Nanobody mutations at an interface with eukaryotic translation initiation factor 4E

The target is eukaryotic translation initiation factor 4E from a viral metagenome.

Target sequence: MGSTIETTKLQYSWILWYHDPESKDYSLESYIKIADINTPQQFWTVVDSISKEAWESGMFFFMRRGFKPLWDSPENESGGAWSKKIEASTAHATFIDLMVYCITNELLTYRSETLVGITISPKGPFSIIKIWNTSTTVSDIKYIQTKVNGFKIGEDVTYTPHKSRPK

Starting nanobody, numbered sequentially along the chain: QVQLVESGGGLVQPGGSLRLSCAASGFSIRVIAMSWVRQAPGEGFEWVSSIGFRDRTEDGDSAKGRFTTSRDDAKNTLYLQMSNLQPEDTGVYYCATLATRGGRYTFGSWGQGTQVTVSS

All structures and effects on binding described here are computed, not measured.

1. Binder phenylalanine 27 is changed to threonine and arginine 56 to lysine. Phe27, in CDR1, grazes target Ile34 and Ala35; Arg56, in CDR2, forms a salt bridge with target Glu53. The pair is predicted to be harmless but brings no gain, so the starting design stays. Lys56 keeps the bridge, and Thr27 hydrogen-bonds to the target Ile34 backbone, a gain perhaps offset by looser packing at binder Val31 and Ile32.

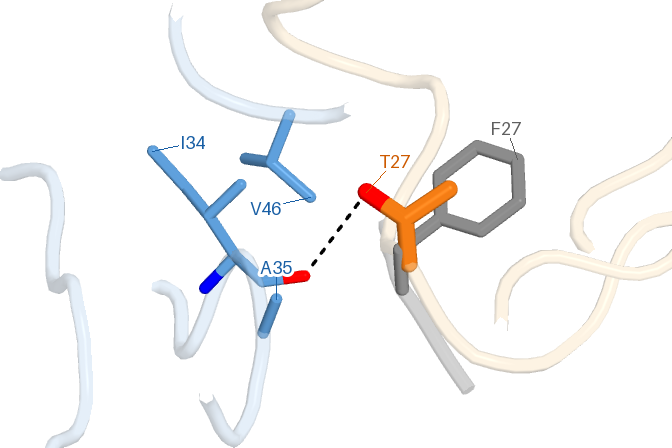
Phenylalanine 27 to threonine beside target Ile34, Ala35 and Val46, with the old side chain gray, the new one orange and target residues blue. Throughout, dashed lines are the polar contacts of just the one model drawn; the description keeps to bonds found in a majority of the models.

2. Binder valine 31 becomes serine and arginine 54 becomes serine. Val31 sits against a hydrophobic patch of target Tyr18, Ile34, Ile50 and Phe60, while Arg54 only brushes target Glu53 and Ser57. The result is predicted to be very harmful and is discarded. No reliable binding arrangement emerges. A small polar serine probably covers the patch poorly, although the loss of Arg54 may also matter.

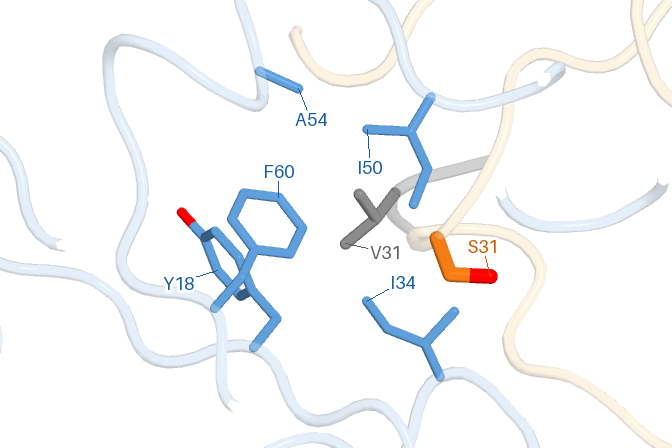
Valine 31 to serine, overlaid on the earlier pose, with target Tyr18, Ile34, Ile50 and Phe60.

3. Binder arginine 56, the partner of target Glu53, is changed to lysine alone. Predicted to be harmless, with no advantage, the mutation is not kept. The salt bridge persists, suggesting that either positive side chain serves.

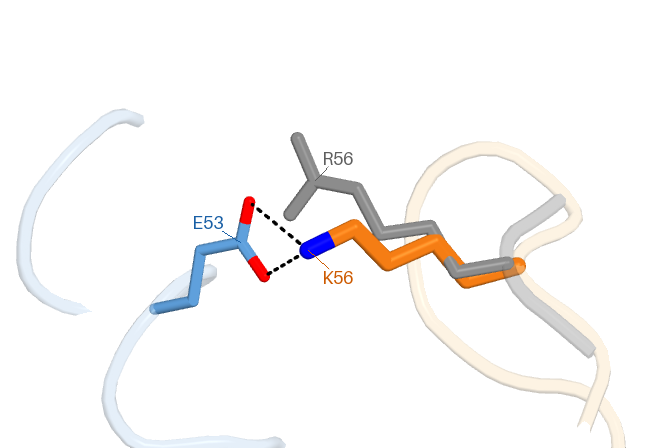
Arginine 56 to lysine beside target Glu53.

4. Binder serine 28 goes to asparagine and phenylalanine 53 to serine. Ser28 lies against target Ile34, with a hydrogen bond between their backbones; Phe53 rests on target Tyr18, Glu53 and Ala54. This step is predicted to be very harmful and is dropped. The nanobody cannot be placed with confidence, plausibly because serine lacks the ring's broad nonpolar surface, though Asn28 may contribute.

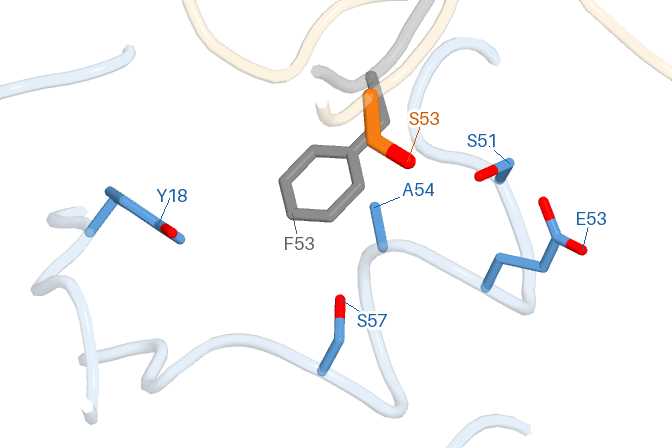
Phenylalanine 53 to serine near target Tyr18, Glu53 and Ala54.

5. Three binder residues change: valine 31 to leucine, phenylalanine 53 to histidine and serine 109 to histidine. The first two flank target Tyr18, and Ser109, in CDR3, skims target Thr45. Together the mutations are predicted to be very harmful, and none is retained. His109 leans on Thr45, but Leu31 loses target Ile50 and His53 loses Tyr18. Since step 1 tolerates losing that Ile50 contact, the more polar ring at 53 is the likelier cause.

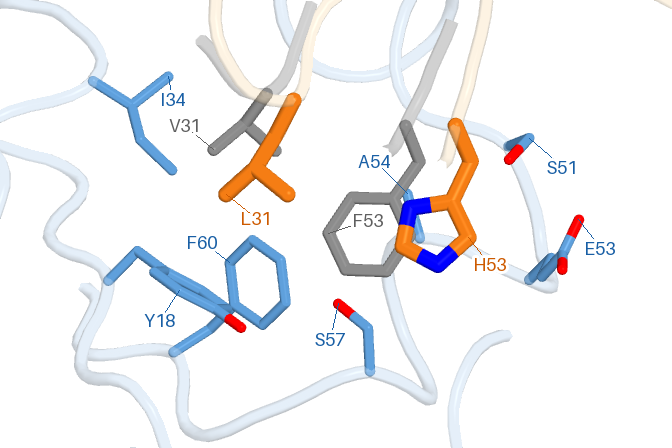
Valine 31 to leucine and phenylalanine 53 to histidine among target Tyr18, Ile34, Glu53, Ala54 and Phe60.

6. Binder phenylalanine 53, against target Tyr18, Glu53 and Ala54, is changed to methionine, and serine 109, near target Thr45, to asparagine. The combination is predicted to be very harmful and is set aside. The modelled placement becomes unreliable. Methionine is hydrophobic but flexible, so a flat ring may matter, unless Asn109 is responsible.

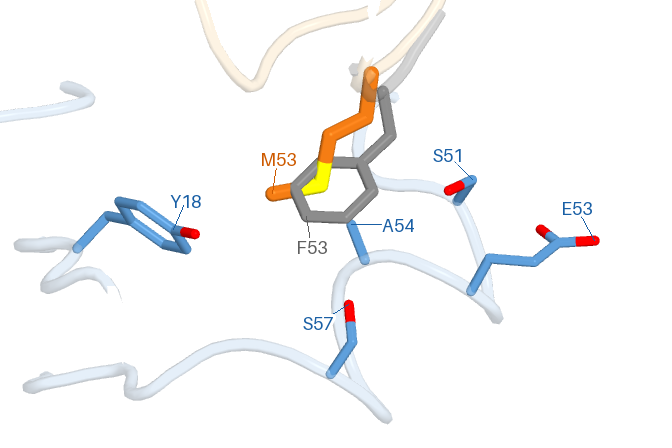
Phenylalanine 53 to methionine near target Tyr18, Glu53 and Ala54.

7. In binder CDR1, arginine 30 becomes proline and alanine 33 becomes serine. Arg30 lies against target Ile32, and Ala33 shares a backbone hydrogen bond with target Ser49. The pair is predicted to be helpful and gives the best design so far. Ser33 keeps that bond and adds one from its hydroxyl to the Ser49 backbone, while Pro30 only grazes Ile32. Binder Val2 now meets target Thr45, binder Ser28 bonds to the target Lys33 backbone, and binder Ile32 leaves target Val46. The added bonds or a loop stiffened by proline could explain the gain.

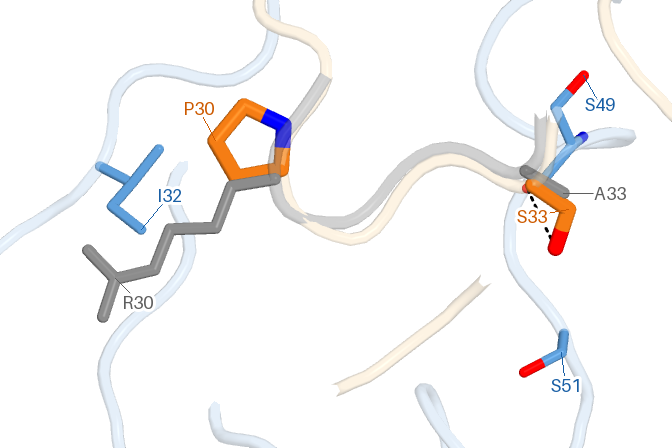
Alanine 33 to serine and arginine 30 to proline, with target Ile32, Ser49 and Ser51.

8. Binder serine 28, bonded to the backbones of target Lys33 and Ile34, is changed to glutamate. The mutation is predicted to be harmful and is not kept. Glu28 holds Ile34 but, having no hydroxyl to donate a hydrogen bond, loses Lys33. A new bond from the binder Gly26 backbone to target Gln42 apparently does not compensate.

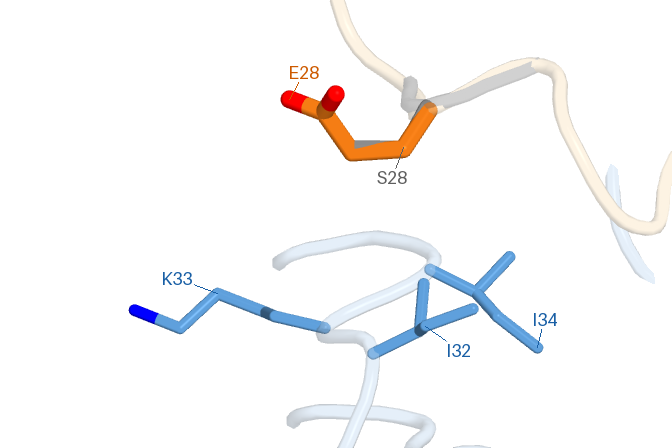
Serine 28 to glutamate beside target Ile32, Lys33 and Ile34.

9. Binder serine 28 to glutamate, at the same target strand, is combined with glycine 108 to leucine, at a CDR3 position without steady target contact. This pair is predicted to be very harmful and is discarded. The Lys33 bond is again lost. Leu108 presses against target Asp48, binder Ala99 loses that residue, and binder Thr100 gains contacts with target Asp48, Ile50 and Ser51. Comparison with step 8 suggests that leucine adds harm, perhaps by rearranging CDR3.

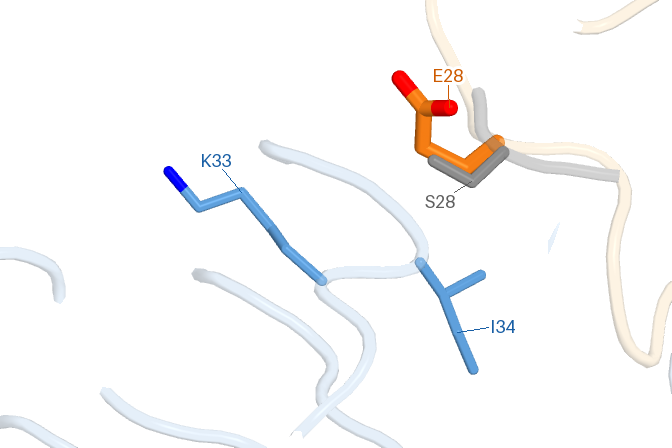
Serine 28 to glutamate with target Lys33 and Ile34.

10. Binder serine 28 to glutamate now accompanies isoleucine 29 to methionine and arginine 56 to lysine. Ser28 holds target Lys33 and Ile34, Ile29 has no steady target contact, and Arg56 pairs with target Glu53. The trio is predicted to be helpful and becomes the best design so far. Glu28 keeps only Ile34, Met29 stays off the target, and Lys56 merely brushes Glu53. Binder Thr97 and Ser109, however, now engage target Thr45, by packing and a hydrogen bond respectively. Given steps 3 and 8, Met29 may help indirectly, but it is never tested alone.

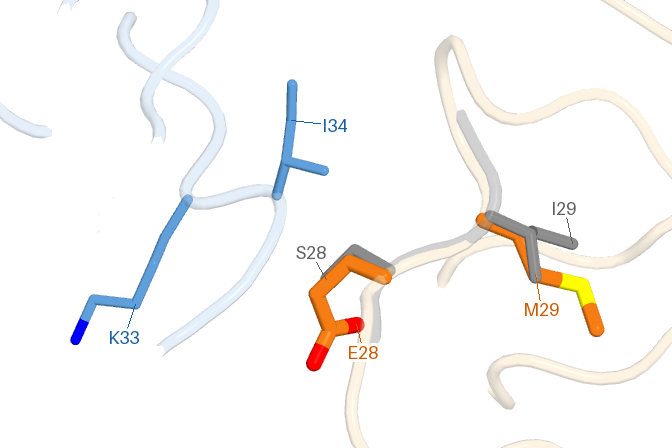
Serine 28 to glutamate and isoleucine 29 to methionine near target Lys33 and Ile34.

11. Binder serine 33 goes to alanine, phenylalanine 53 to isoleucine and threonine 97 to isoleucine. The old residues touch, respectively, target Ser49, the surface around target Tyr18, and target Thr45. Predicted to be very harmful, the set is dropped. No dependable complex is modelled. Branched isoleucine may be a poor substitute for the ring at 53, but two hydroxyls vanish as well.

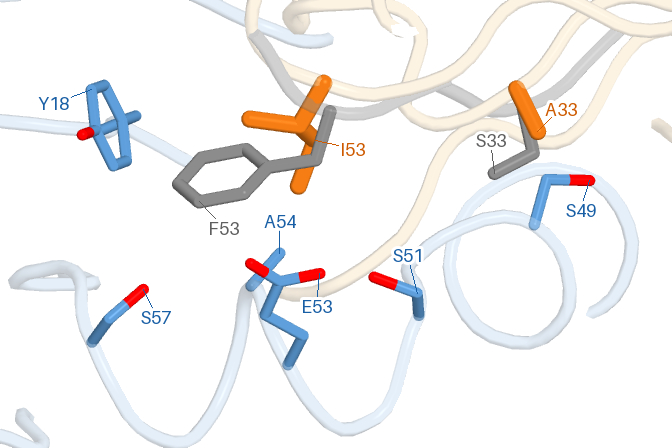
Phenylalanine 53 to isoleucine and serine 33 to alanine, overlaid on the earlier pose, with target Tyr18, Ser49, Glu53 and Ala54.

12. Binder valine 31 becomes arginine, leucine 98 glycine and arginine 101 leucine. Val31 occupies the hydrophobic patch, Leu98 grazes target Asp48 and Ser49, and Arg101 forms a salt bridge with Asp48. These mutations are predicted to be very harmful and are not retained. The nanobody's position is left uncertain. A charge in the patch, a more flexible CDR3 and removal of the bridging charge could each contribute.

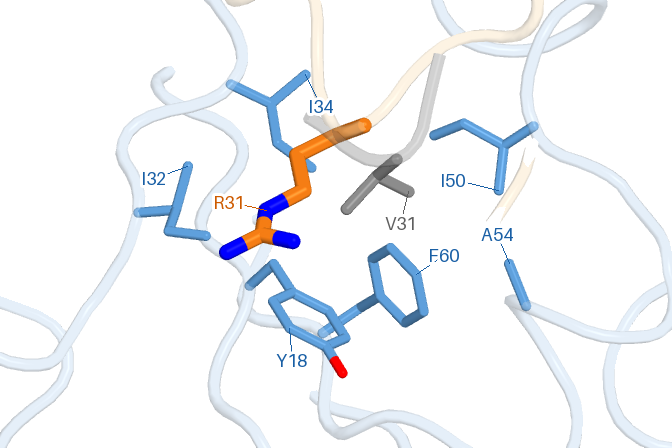
Valine 31 to arginine, overlaid on the earlier pose, with target Tyr18, Ile34, Ile50 and Phe60.

13. Binder tyrosine 105, in CDR3 and without steady target contact, is changed to arginine. This single mutation is predicted to be helpful and is carried forward. Arg105 makes no steady contact either, so the contacts do not explain the gain.

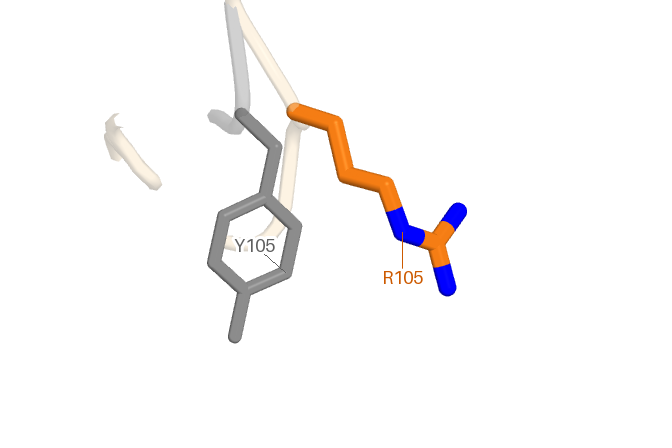
Tyrosine 105 to arginine, with no target residue close enough to draw.

14. Binder glutamate 28, against target Ile34, reverts to serine, and glycine 108, clear of the target, becomes proline. The step is predicted to be harmless but no improvement, leaving the best design so far unchanged. Ser28 holds Ile34 and Pro108 meets target Thr45, while binder Ser33 loses its side-chain bond to target Ser49. Gain and loss may cancel.

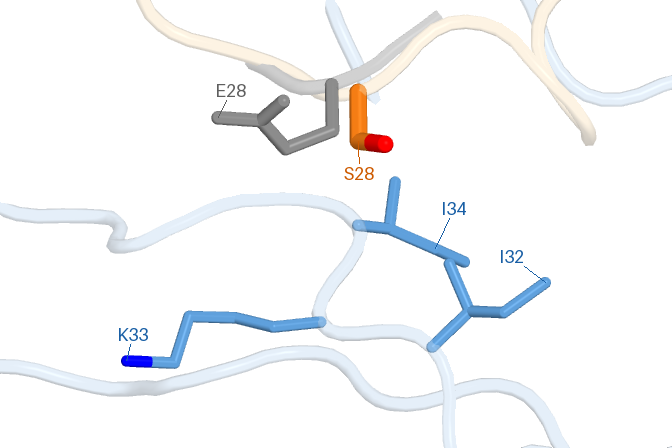
Glutamate 28 to serine beside target Ile32, Lys33 and Ile34.

15. Binder arginine 54 is changed to serine and leucine 98 to valine. Both touch the target lightly, Arg54 at Glu53 and Ser57, and Leu98 at Asp48 and Ser49. The pair is predicted to be very harmful and is set aside. Ser54 loses contact, while Val98 still grazes the same residues. Such small differences hardly explain the result; lost charge near Glu53 or altered loop support is possible.

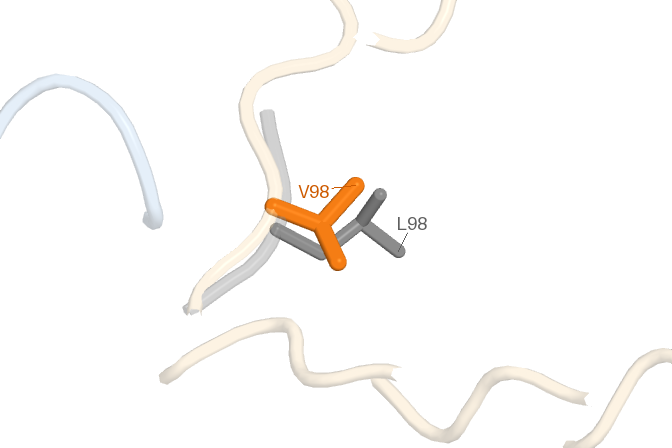
Leucine 98 to valine, with no target residue close enough to draw.

16. Binder serine 33, bonded to target Ser49, goes to glycine, and arginine 54, near target Glu53 and Ser57, to tyrosine. Together they are predicted to be very harmful, and neither is kept. Gly33 retains only the backbone bond, Tyr54 skims target Tyr18, and binder Phe53 loses Glu53. A looser CDR1 or a shifted CDR2 may be responsible.

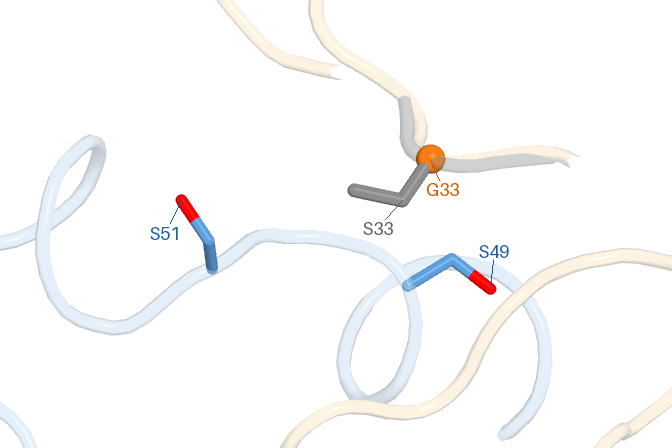
Serine 33 to glycine near target Ser49 and Ser51.

17. Binder glycine 26 becomes histidine, phenylalanine 53 asparagine and arginine 54 tyrosine. The Gly26 backbone bonds to target Gln42, Phe53 covers target Tyr18, Glu53 and Ala54, and Arg54 brushes Glu53 and target Ser57. The combination is predicted to be very harmful and is discarded. His26 gives up Gln42 and grazes target Ala35 and Asp36, while binder Glu28 reaches target Ile32. Asn53 keeps Ala54 and bonds to target Ser51, and Tyr54 bonds to Ser57. These polar contacts seem not to replace the lost aromatic packing and Gln42 bond.

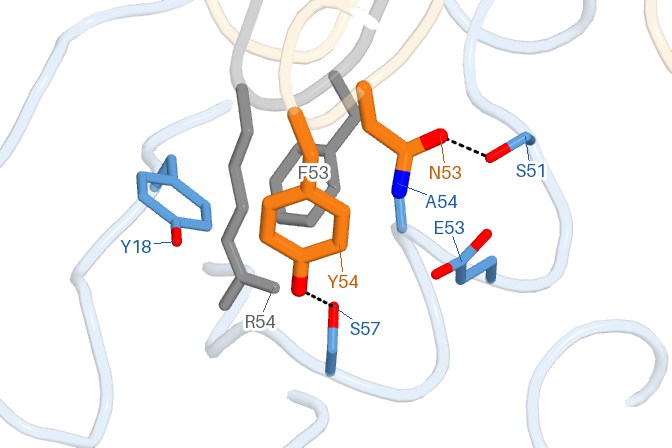
Phenylalanine 53 to asparagine and arginine 54 to tyrosine among target Tyr18, Ser51, Glu53, Ala54 and Ser57.

The best design overall comes from step 13 and carries Glu28, Met29, Pro30, Ser33, Lys56 and Arg105. It is predicted to be a large improvement on the start, with a confidently modelled interface.

Final sequence: QVQLVESGGGLVQPGGSLRLSCAASGFEMPVISMSWVRQAPGEGFEWVSSIGFRDKTEDGDSAKGRFTTSRDDAKNTLYLQMSNLQPEDTGVYYCATLATRGGRRTFGSWGQGTQVTVSS

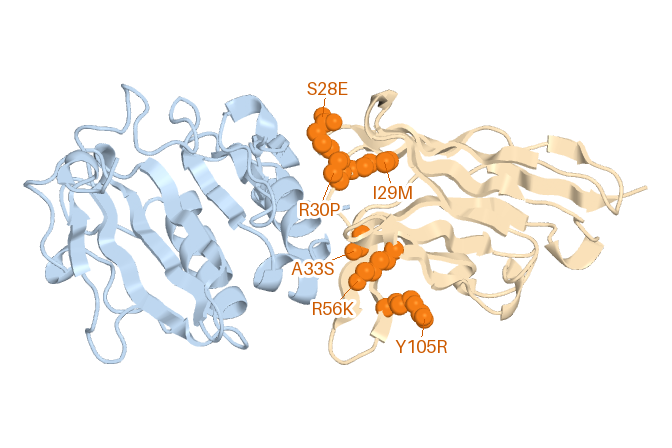
The final complex, with the target pale blue, the binder pale orange and side chains that differ from the start as orange spheres.

The predictions favor a nonpolar core: compact binder Val31 against target Tyr18, Ile34, Ile50 and Phe60, binder Ile32 beside it, and aromatic binder Phe53 against target Tyr18, Glu53 and Ala54. Backbone bonds from binder positions 26, 28 and 33 to target Gln42, Ile34 and Ser49 anchor CDR1, with proline at 30 and serine at 33 favored as a pair. Positive side chains at binder 56 and 101 form salt bridges with target Glu53 and Asp48 in the final model, and binder Val2, Thr97 and Ser109 surround target Thr45. Away from the interface, arginine is favored over tyrosine at binder 105.

The predictions disfavor replacing binder Val31, Phe53, Arg54 or Leu98, although each is changed only alongside other mutations. They also argue against leucine at binder 108, against Glu28 on its own, and against trading nonpolar packing for hydrogen bonds.